A minibinder on the surface of a coral phospholipase A2

The surface that the binder covered on this Pocillopora phospholipase A2 was mostly helical. One stretch was rich in glycine, alanine and other nonpolar residues, and beside it lay a charged region of arginines and acidic side chains. The binder was a helical protein of 72 residues. All complexes described here were modelled, and the binding outcomes were predicted from them rather than measured.

Target sequence: MKMCVWLLIALAITPKGGESSPPMGKKLHNYIEEKDSTRDEQDNLVTRKERNVGQFGAMIACEVKDLRSSVLNGYGCFCGLGGKGKPLDDIDLCCYVHDNCYGDIQRTKICGPDPNAVYYVTYRTQGCSGCRGYHFLWFLGYGNSKCQKKLCECDGVAARCFKSHFSKLQDRYINYDKSKC

Starting binder: MDRDDLDDLLADEAIRLVRRGDSARAIEFVDGMSPEAQKEFFFMGLFLGEPRYLPVMRRIAAANDDPDLDLL

Folding the sequences together gives this model.
Amino acid sequence: MKMCVWLLIALAITPKGGESSPPMGKKLHNYIEEKDSTRDEQDNLVTRKERNVGQFGAMIACEVKDLRSSVLNGYGCFCGLGGKGKPLDDIDLCCYVHDNCYGDIQRTKICGPDPNAVYYVTYRTQGCSGCRGYHFLWFLGYGNSKCQKKLCECDGVAARCFKSHFSKLQDRYINYDKSKC
Amino acid sequence: MDRDDLDDLLADEAIRLVRRGDSARAIEFVDGMSPEAQKEFFFMGLFLGEPRYLPVMRRIAAANDDPDLDLL
């Protein structure tokens, strides 16, 4: 099952109030040790994924400058979960192109063999939706790697595409029923 | 430590604190970020729509004389 970047955005805005999971019937000592040993790794992964989808969301919000920009998650057939059928309008087409841009990164393996890298790699931006260039010392924190630059460019193009078409937002496509795609 | 790396570390910790409901402490970390990183953090919060980001976003708007942040 392919994970869409829009699904990650939806997961990132879920409140953290569900941490009150009951113990699994283990001794309290073992429960605490298991929880403690995995908590920092899970917390780091969640934080990294939130920053990844947050960077794209920040580009969108910065370009669009509208409180309603978050409704793009789940818009039409291609903004958010899944992607089949034809784009419904120009905004949905922005998402279709963005999905394909991520697909090209995954196919060419510019971010390595893990196709999920597009969902956790973060990058260096410039302005609302611009990208810093490649730097050969990227592993020391300078500029972007080639992977980071390409991912940033995918996100930036989409953010500017949304800016260009946001005035054409159609309420009937917000939270669209994907079964109609 | 590079400025961008420091901004990343501060942002990661602020996100953890907001997620845990401690927006007041998150502000302490955000205050240490560059203006550019603060602006990115503001728009991330705006897009995510999580109410616990609002105190941090208001702090960022108050700390920066930037009309782009006058959205709340």
């Amino acid at each position: 099952m392919k994970m869409c970047v829009w699904l990650l955005i939806a997961l990132a805005i879920t409140p953290k109030g569900g941490e009150s999971s009951p113990p699994m019937g283990k001794k309290l000592h073992n429960y605490i040790e298991e929880k403690d040993s995995t908590r920092d790794e899970q917390d780091n992964l969640v934080t990294r994924k939130e920053r990844n989808v947050g960077q794209f969301g920040a580009m969108i919000a910065c370009e669009v400058k509208d409180l309603r920009s978050s409704v793009l998650n789940g818009y039409g057939c291609f903004c958010g979960l899944g992607g089949k059928g034809k784009p419904l309008d120009d905004i949905d087409l922005c998402c279709y192109v963005h999905d394909n841009c991520y697909g090209d990164i995954q196919r060419t393996k510019i971010c390595g063999p893990d196709p999920n890298a597009v969902y956790y790699v973060t990058y260096r931006t410039q302005g609302c939706s611009g990208c810093r260039g490649y730097h050969f010392l990227w592993f020391l924190g300078y500029g972007n790697s080639k992977c980071q630059k390409k991912l940033c460019e995918c996100d930036g193009v989409a953010a500017r595409c949304f800016k260009s078409h946001f005035s054409k937002l159609q309420d009937r496509y917000i939270n669209y029923d994907k079964s109609k795609c | 430590m590079d400025r961008d790396d420091l901004d990343d570390l501060l942002a990661d910790e602020a996100i953890r604190l907001v997620r845990r409901g401690d927006s007041a402490r998150a502000i302490e970390f955000v205050d240490g970020m560059s203006p550019e990183a603060q602006k990115e953090f503001f728009f991330m919060g705006l897009f995510l729509g999580e109410p616990r980001y609002l105190p941090v976003m208001r702090r960022i708007a108050a700390a920066n004389d930037d009309p782009d942040l006058d959205l709340l």

The binder's first helix lay along the charged region and its third along the nonpolar stretch. Every substitution was made in the binder, and each mutant was built on and compared with the running best, initially the starting design.

The first mutant combined E40R and L71Y. In the third helix, E40 had hydrogen-bonded to target Q55, while L71, in the C-terminal loop, had rested against target K65. On this prediction, the pair would make binding weaker. The arginine only grazed target A58 and T125, the tyrosine touched target K65 and L67, and binder D68 lost its packing against K65. The missing hydrogen bond may have contributed, though neither substitution was tested alone.

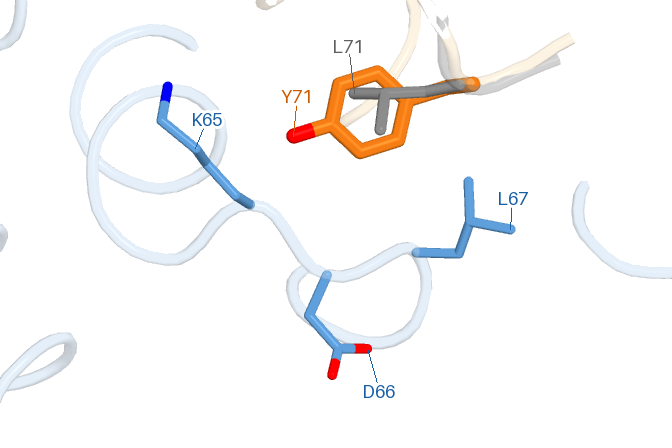
L71Y beside target K65, D66 and L67, with the old side chain in gray, the new in orange and the target's residues in blue. Throughout, dashed lines are the polar contacts of just the one model drawn; the text counts only contacts that most of the models share.

L46V shortened a third-helix side chain that had touched target A61 and L67. For this mutant, the interface was predicted to bind better, and it became the running best. Valine kept both partners, while binder F47 lost contact with target S70. The smaller branched side chain may have fitted more comfortably, but the contacts did not explain the gain.

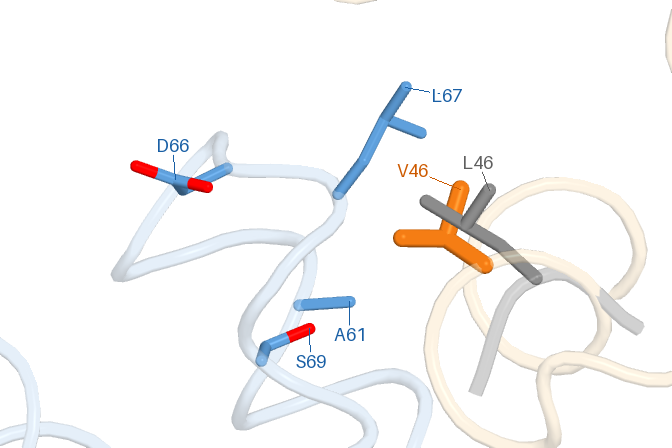
L46V with target A61, D66, L67 and S69.

D4N and F47A came next. In the first helix, D4 had formed salt bridges with target R124 and R132; in the third, F47 had lain against target G57, I60 and S69. The predicted effect on binding was strongly unfavorable. Asparagine touched R124 without the salt bridges, and alanine reached only G57, although binder R25 gained a hydrogen bond to target S21. Lost charge pairing, lost nonpolar coverage or both could have been responsible.

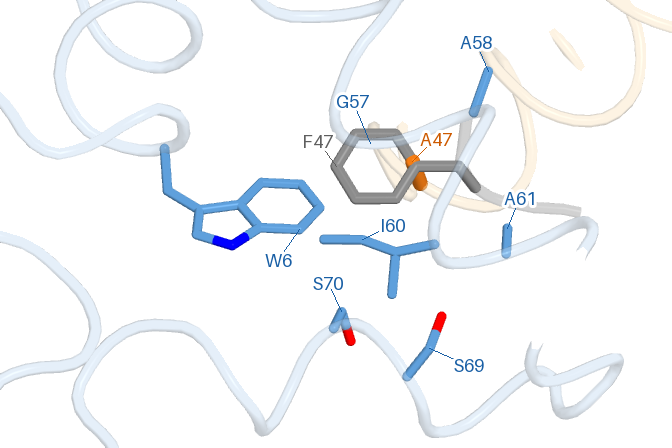
F47A among target W6, G57, A58, I60, A61, S69 and S70.

F43M replaced a third-helix ring that had covered target A58, A61 and C62. The computed outlook for binding was likely neutral, and phenylalanine was retained. Methionine reached the same residues, suggesting that a long, flexible nonpolar side chain could stand in for an aromatic one here.

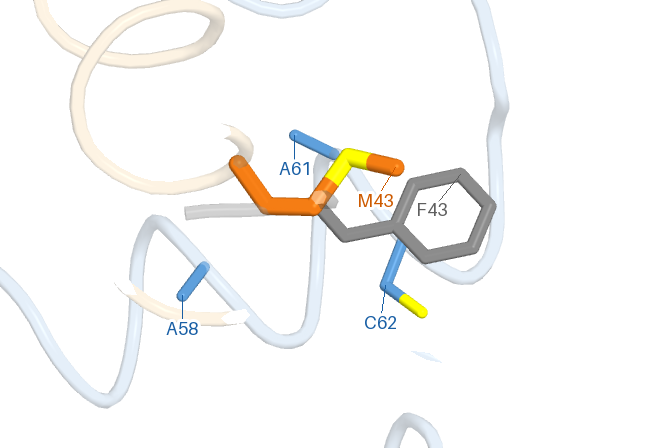
F43M against target A58, A61 and C62.

E40D shortened the side chain bonded to target Q55, and the accompanying D68H replaced a loop aspartate that had formed a salt bridge with target K65. In the model, this mutant seemed to bind far less strongly than the running best. Aspartate at position 40 kept the charge but no longer reached Q55, and histidine touched K65 without a salt bridge. Binder L71 gained contact with target L67, apparently too little to offset the polar losses.

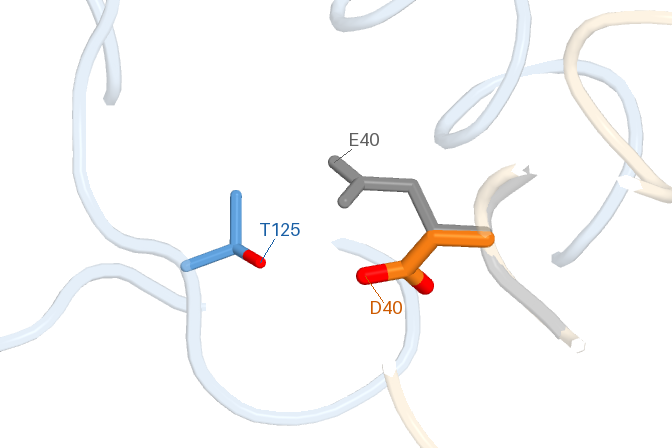
E40D near target T125, with the old binder laid onto the new pose.

R19K was paired with D68K. In the first helix, R19 had bridged to target D43 and E50 while lying near the like charge of target K16; D68 had paired with target K65. On this prediction, the substitutions would make binding much weaker. Lysine at position 19 held E50 but lost D43, perhaps because it lacked arginine's broad guanidinium group. At position 68, a positive side chain now lay against K65 in place of a negative one. Either change could have outweighed a new contact between binder E13 and target K35.

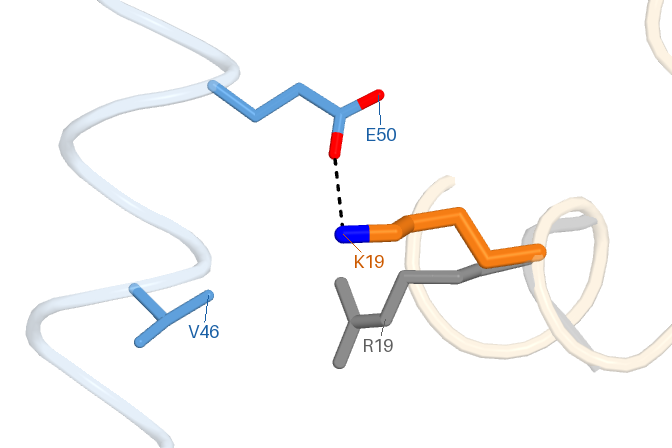
R19K near target V46 and E50, with the old binder laid onto the new pose.

R19Y and F47S altered the same arginine and the ring that had covered target G57, I60 and S69. For this mutant, the modelled interface bound far worse. Tyrosine lay against target E50 and hydrogen-bonded to it, but could form no salt bridges, and serine touched only G57. The design had probably given up useful interactions in both the charged and the nonpolar regions.

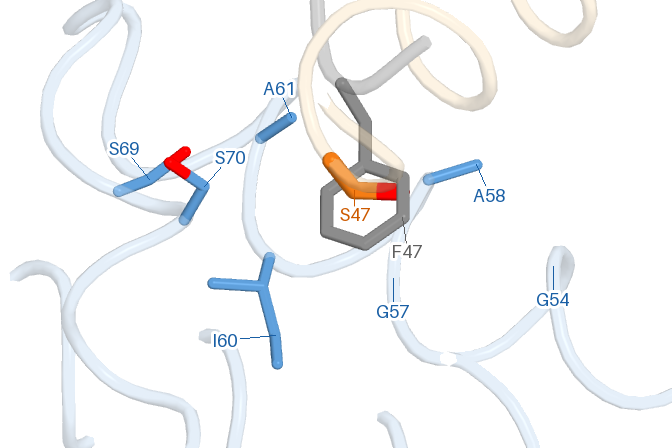
F47S among target G54, G57, A58, I60, A61, S69 and S70.

D2R and D4Y changed the beginning of the first helix, where D2 had only brushed target L140 and G141, and D4 had paired with target R124 and R132. When their effect on binding was computed, the call was neutral, and neither was kept. Arginine grazed target F139, tyrosine packed against and hydrogen-bonded to target R48, and binder E40 gained packing against target Q55. These contacts may have compensated for the salt bridges, or the bridges may have contributed little.

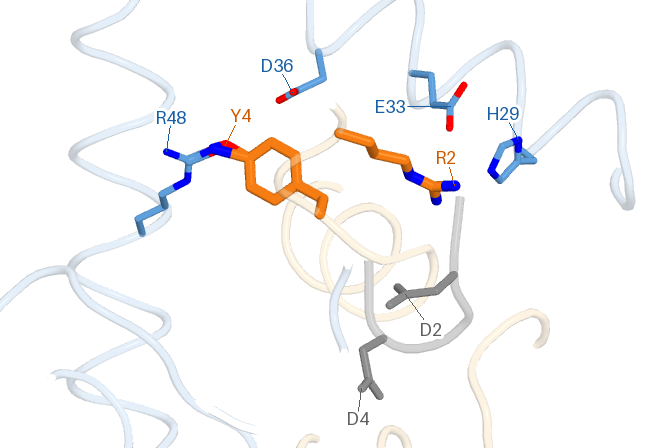
D4Y and D2R with target H29, E33, D36 and R48, the old binder laid onto the new pose.

R16Y and R20E lay at the other end of that helix. R16 had formed a salt bridge with target D43, hydrogen-bonded to N44 and touched T47, while R20 had leaned on target K16. The predicted binding outlook was likely neutral, leaving the running best unchanged. Tyrosine settled against target R39, glutamate found no lasting partner, and binder E13 gained packing and a hydrogen bond with target Y31. This part of the interface seemed able to trade one set of contacts for another.

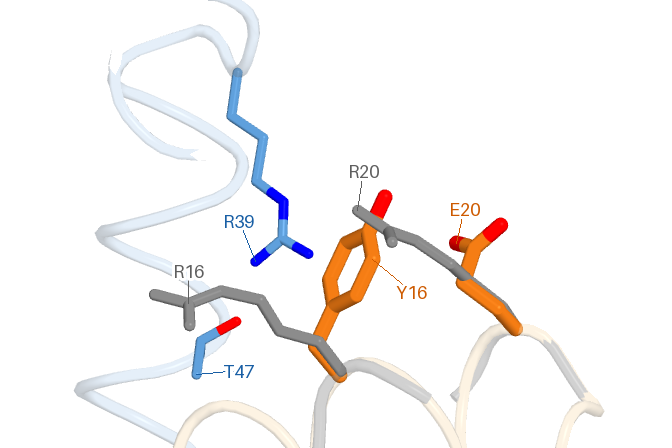
R16Y and R20E with target R39 and T47, the old binder laid onto the new pose.

R20Q came with L48F. R20 had touched target K16, and L48, in the third helix, had scarcely reached target S70. The mutant seemed, by prediction, to bind more strongly than the running best, and both substitutions were carried forward. The binder shifted, with the new ring against target E50, V53 and G54 and binder A11 against target R51. Glutamine made no steady contact. Added packing by the ring was a plausible cause, though its share was not isolated.

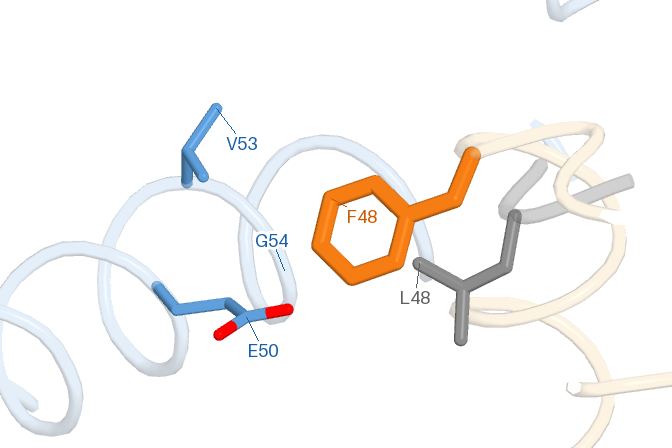
L48F against target E50, V53 and G54.

M1S and L71V altered the two ends of the chain, where M1 had touched target L11, and L71 had lain against target K65 and L67. On this prediction, they would make binding stronger, and the mutant became the running best. The binder shifted again. The serine's backbone hydrogen-bonded to that of target G141, valine kept only K65, and binder F29 met target I32. Since the new bond did not involve serine's hydroxyl, the smaller side chains may have helped by letting the whole binder settle differently.

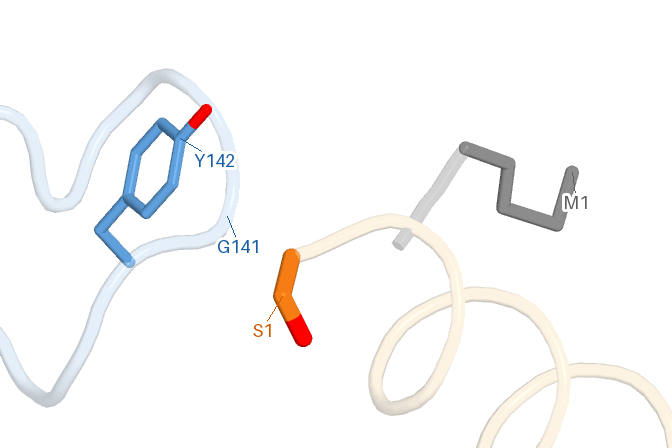
M1S beside target G141 and Y142.

F47S was then made alone, at the ring that still covered target G57, I60 and S69. For this mutant, the interface was predicted to bind far worse. The binder could not be placed reliably, so no new contacts could be assigned. Glycine leaves room on a helix for a large side chain from a partner, and a small polar serine probably could not fill the space over G57.

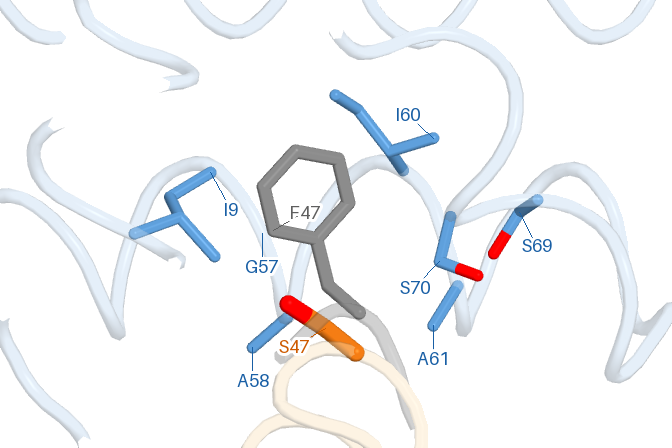
F47S with target I9, G57, A58, I60, A61, S69 and S70.

F48V replaced the neighboring ring, which by then lay against target V5, I9, V53 and G54. Its effect on binding was evaluated, and the prediction was strongly unfavorable. Valine made no lasting contact, and the binder moved, with its D8 gaining packing against target R51. Nonpolar character alone appeared insufficient here without the size to reach the target.

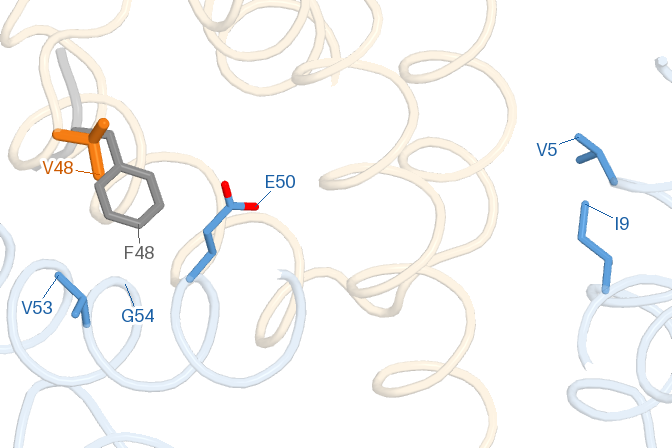
F48V with target V5, I9, E50, V53 and G54.

D4Y returned alongside M44T. D4 had paired with target R124 and R132, and M44, in the third helix, had covered target G54. The computed outlook for binding was likely negative. Tyrosine now had no steady partner, while threonine stayed on G54 and hydrogen-bonded to its backbone. Binder S1 lost its bond to target G141, and binder D8 exchanged a hydrogen bond to target R51 and a salt bridge to R124 for a bridge to R48. Binder E40 gained a bridge to R51 and packing against Q55. Because D4Y had earlier been part of a neutral pair, the loss could have reflected M44T, the binder's altered position or both.

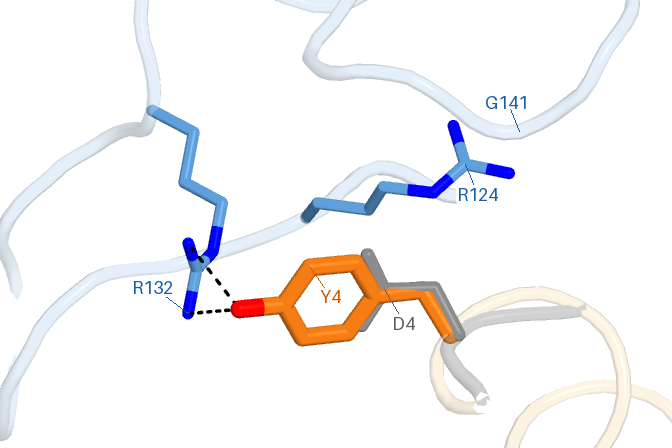
D4Y near target R124, R132 and G141.

S1M was combined with F43A. S1 had shared a backbone hydrogen bond with target G141, and F43 had covered target A58, A61 and C62. In the prediction, this mutant seemed to bind far less strongly than the running best. No reliable arrangement of the complex emerged. Alanine may have been too short for a patch that phenylalanine and methionine had both covered, but restoring methionine at position 1 could also have contributed.

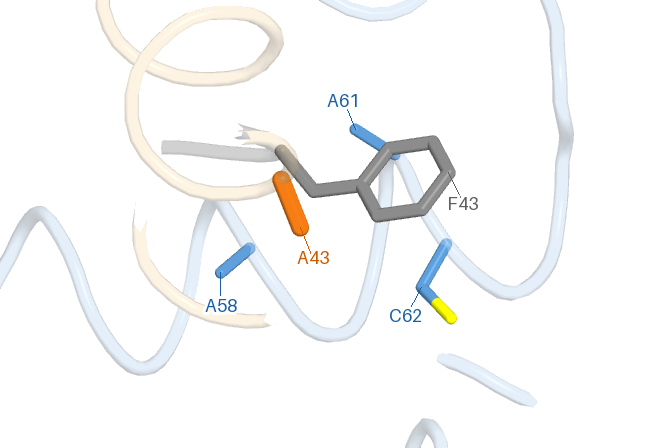
F43A with target A58, A61 and C62, the mutant laid onto the earlier design's pose.

The best design overall carried M1S, R20Q, L46V, L48F and L71V. It was predicted to bind far better than the starting design, and its interface was modelled with confidence.

Final binder: SDRDDLDDLLADEAIRLVRQGDSARAIEFVDGMSPEAQKEFFFMGVFFGEPRYLPVMRRIAAANDDPDLDVL

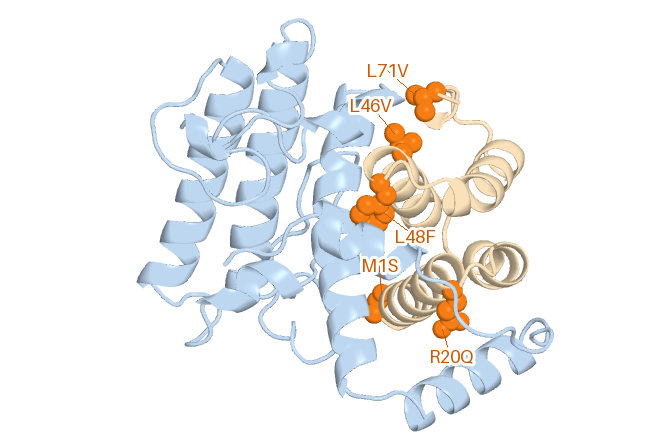
The final complex, with the target in pale blue, the binder in pale orange and the side chains that differ from the start as orange spheres.

The predictions most clearly favored large nonpolar side chains on the binder's third helix, over the target's glycines and their neighbors. Binder F47 covered target G57, I60 and S69, and binder F48 covered target V5, I9, V53 and G54; serine at the former or valine at the latter was enough for a large predicted loss. Position 43 accepted phenylalanine or methionine. Larger was not always better, since valine was preferred to leucine at position 46, and serine at 1 and valine at 71 were favored together.

Around this core, on the less certain evidence of paired substitutions, the predictions favored keeping binder R19 for target D43 and E50, binder E40 for target Q55, and binder D68 for target K65. Binder positions 2, 16 and 20 appeared more tolerant, and the evidence at position 4 was mixed. The changes to avoid were cutting the core rings down to small side chains, removing or reversing the negative charge facing K65, and shortening polar side chains at positions 19 and 40, even with their charge preserved.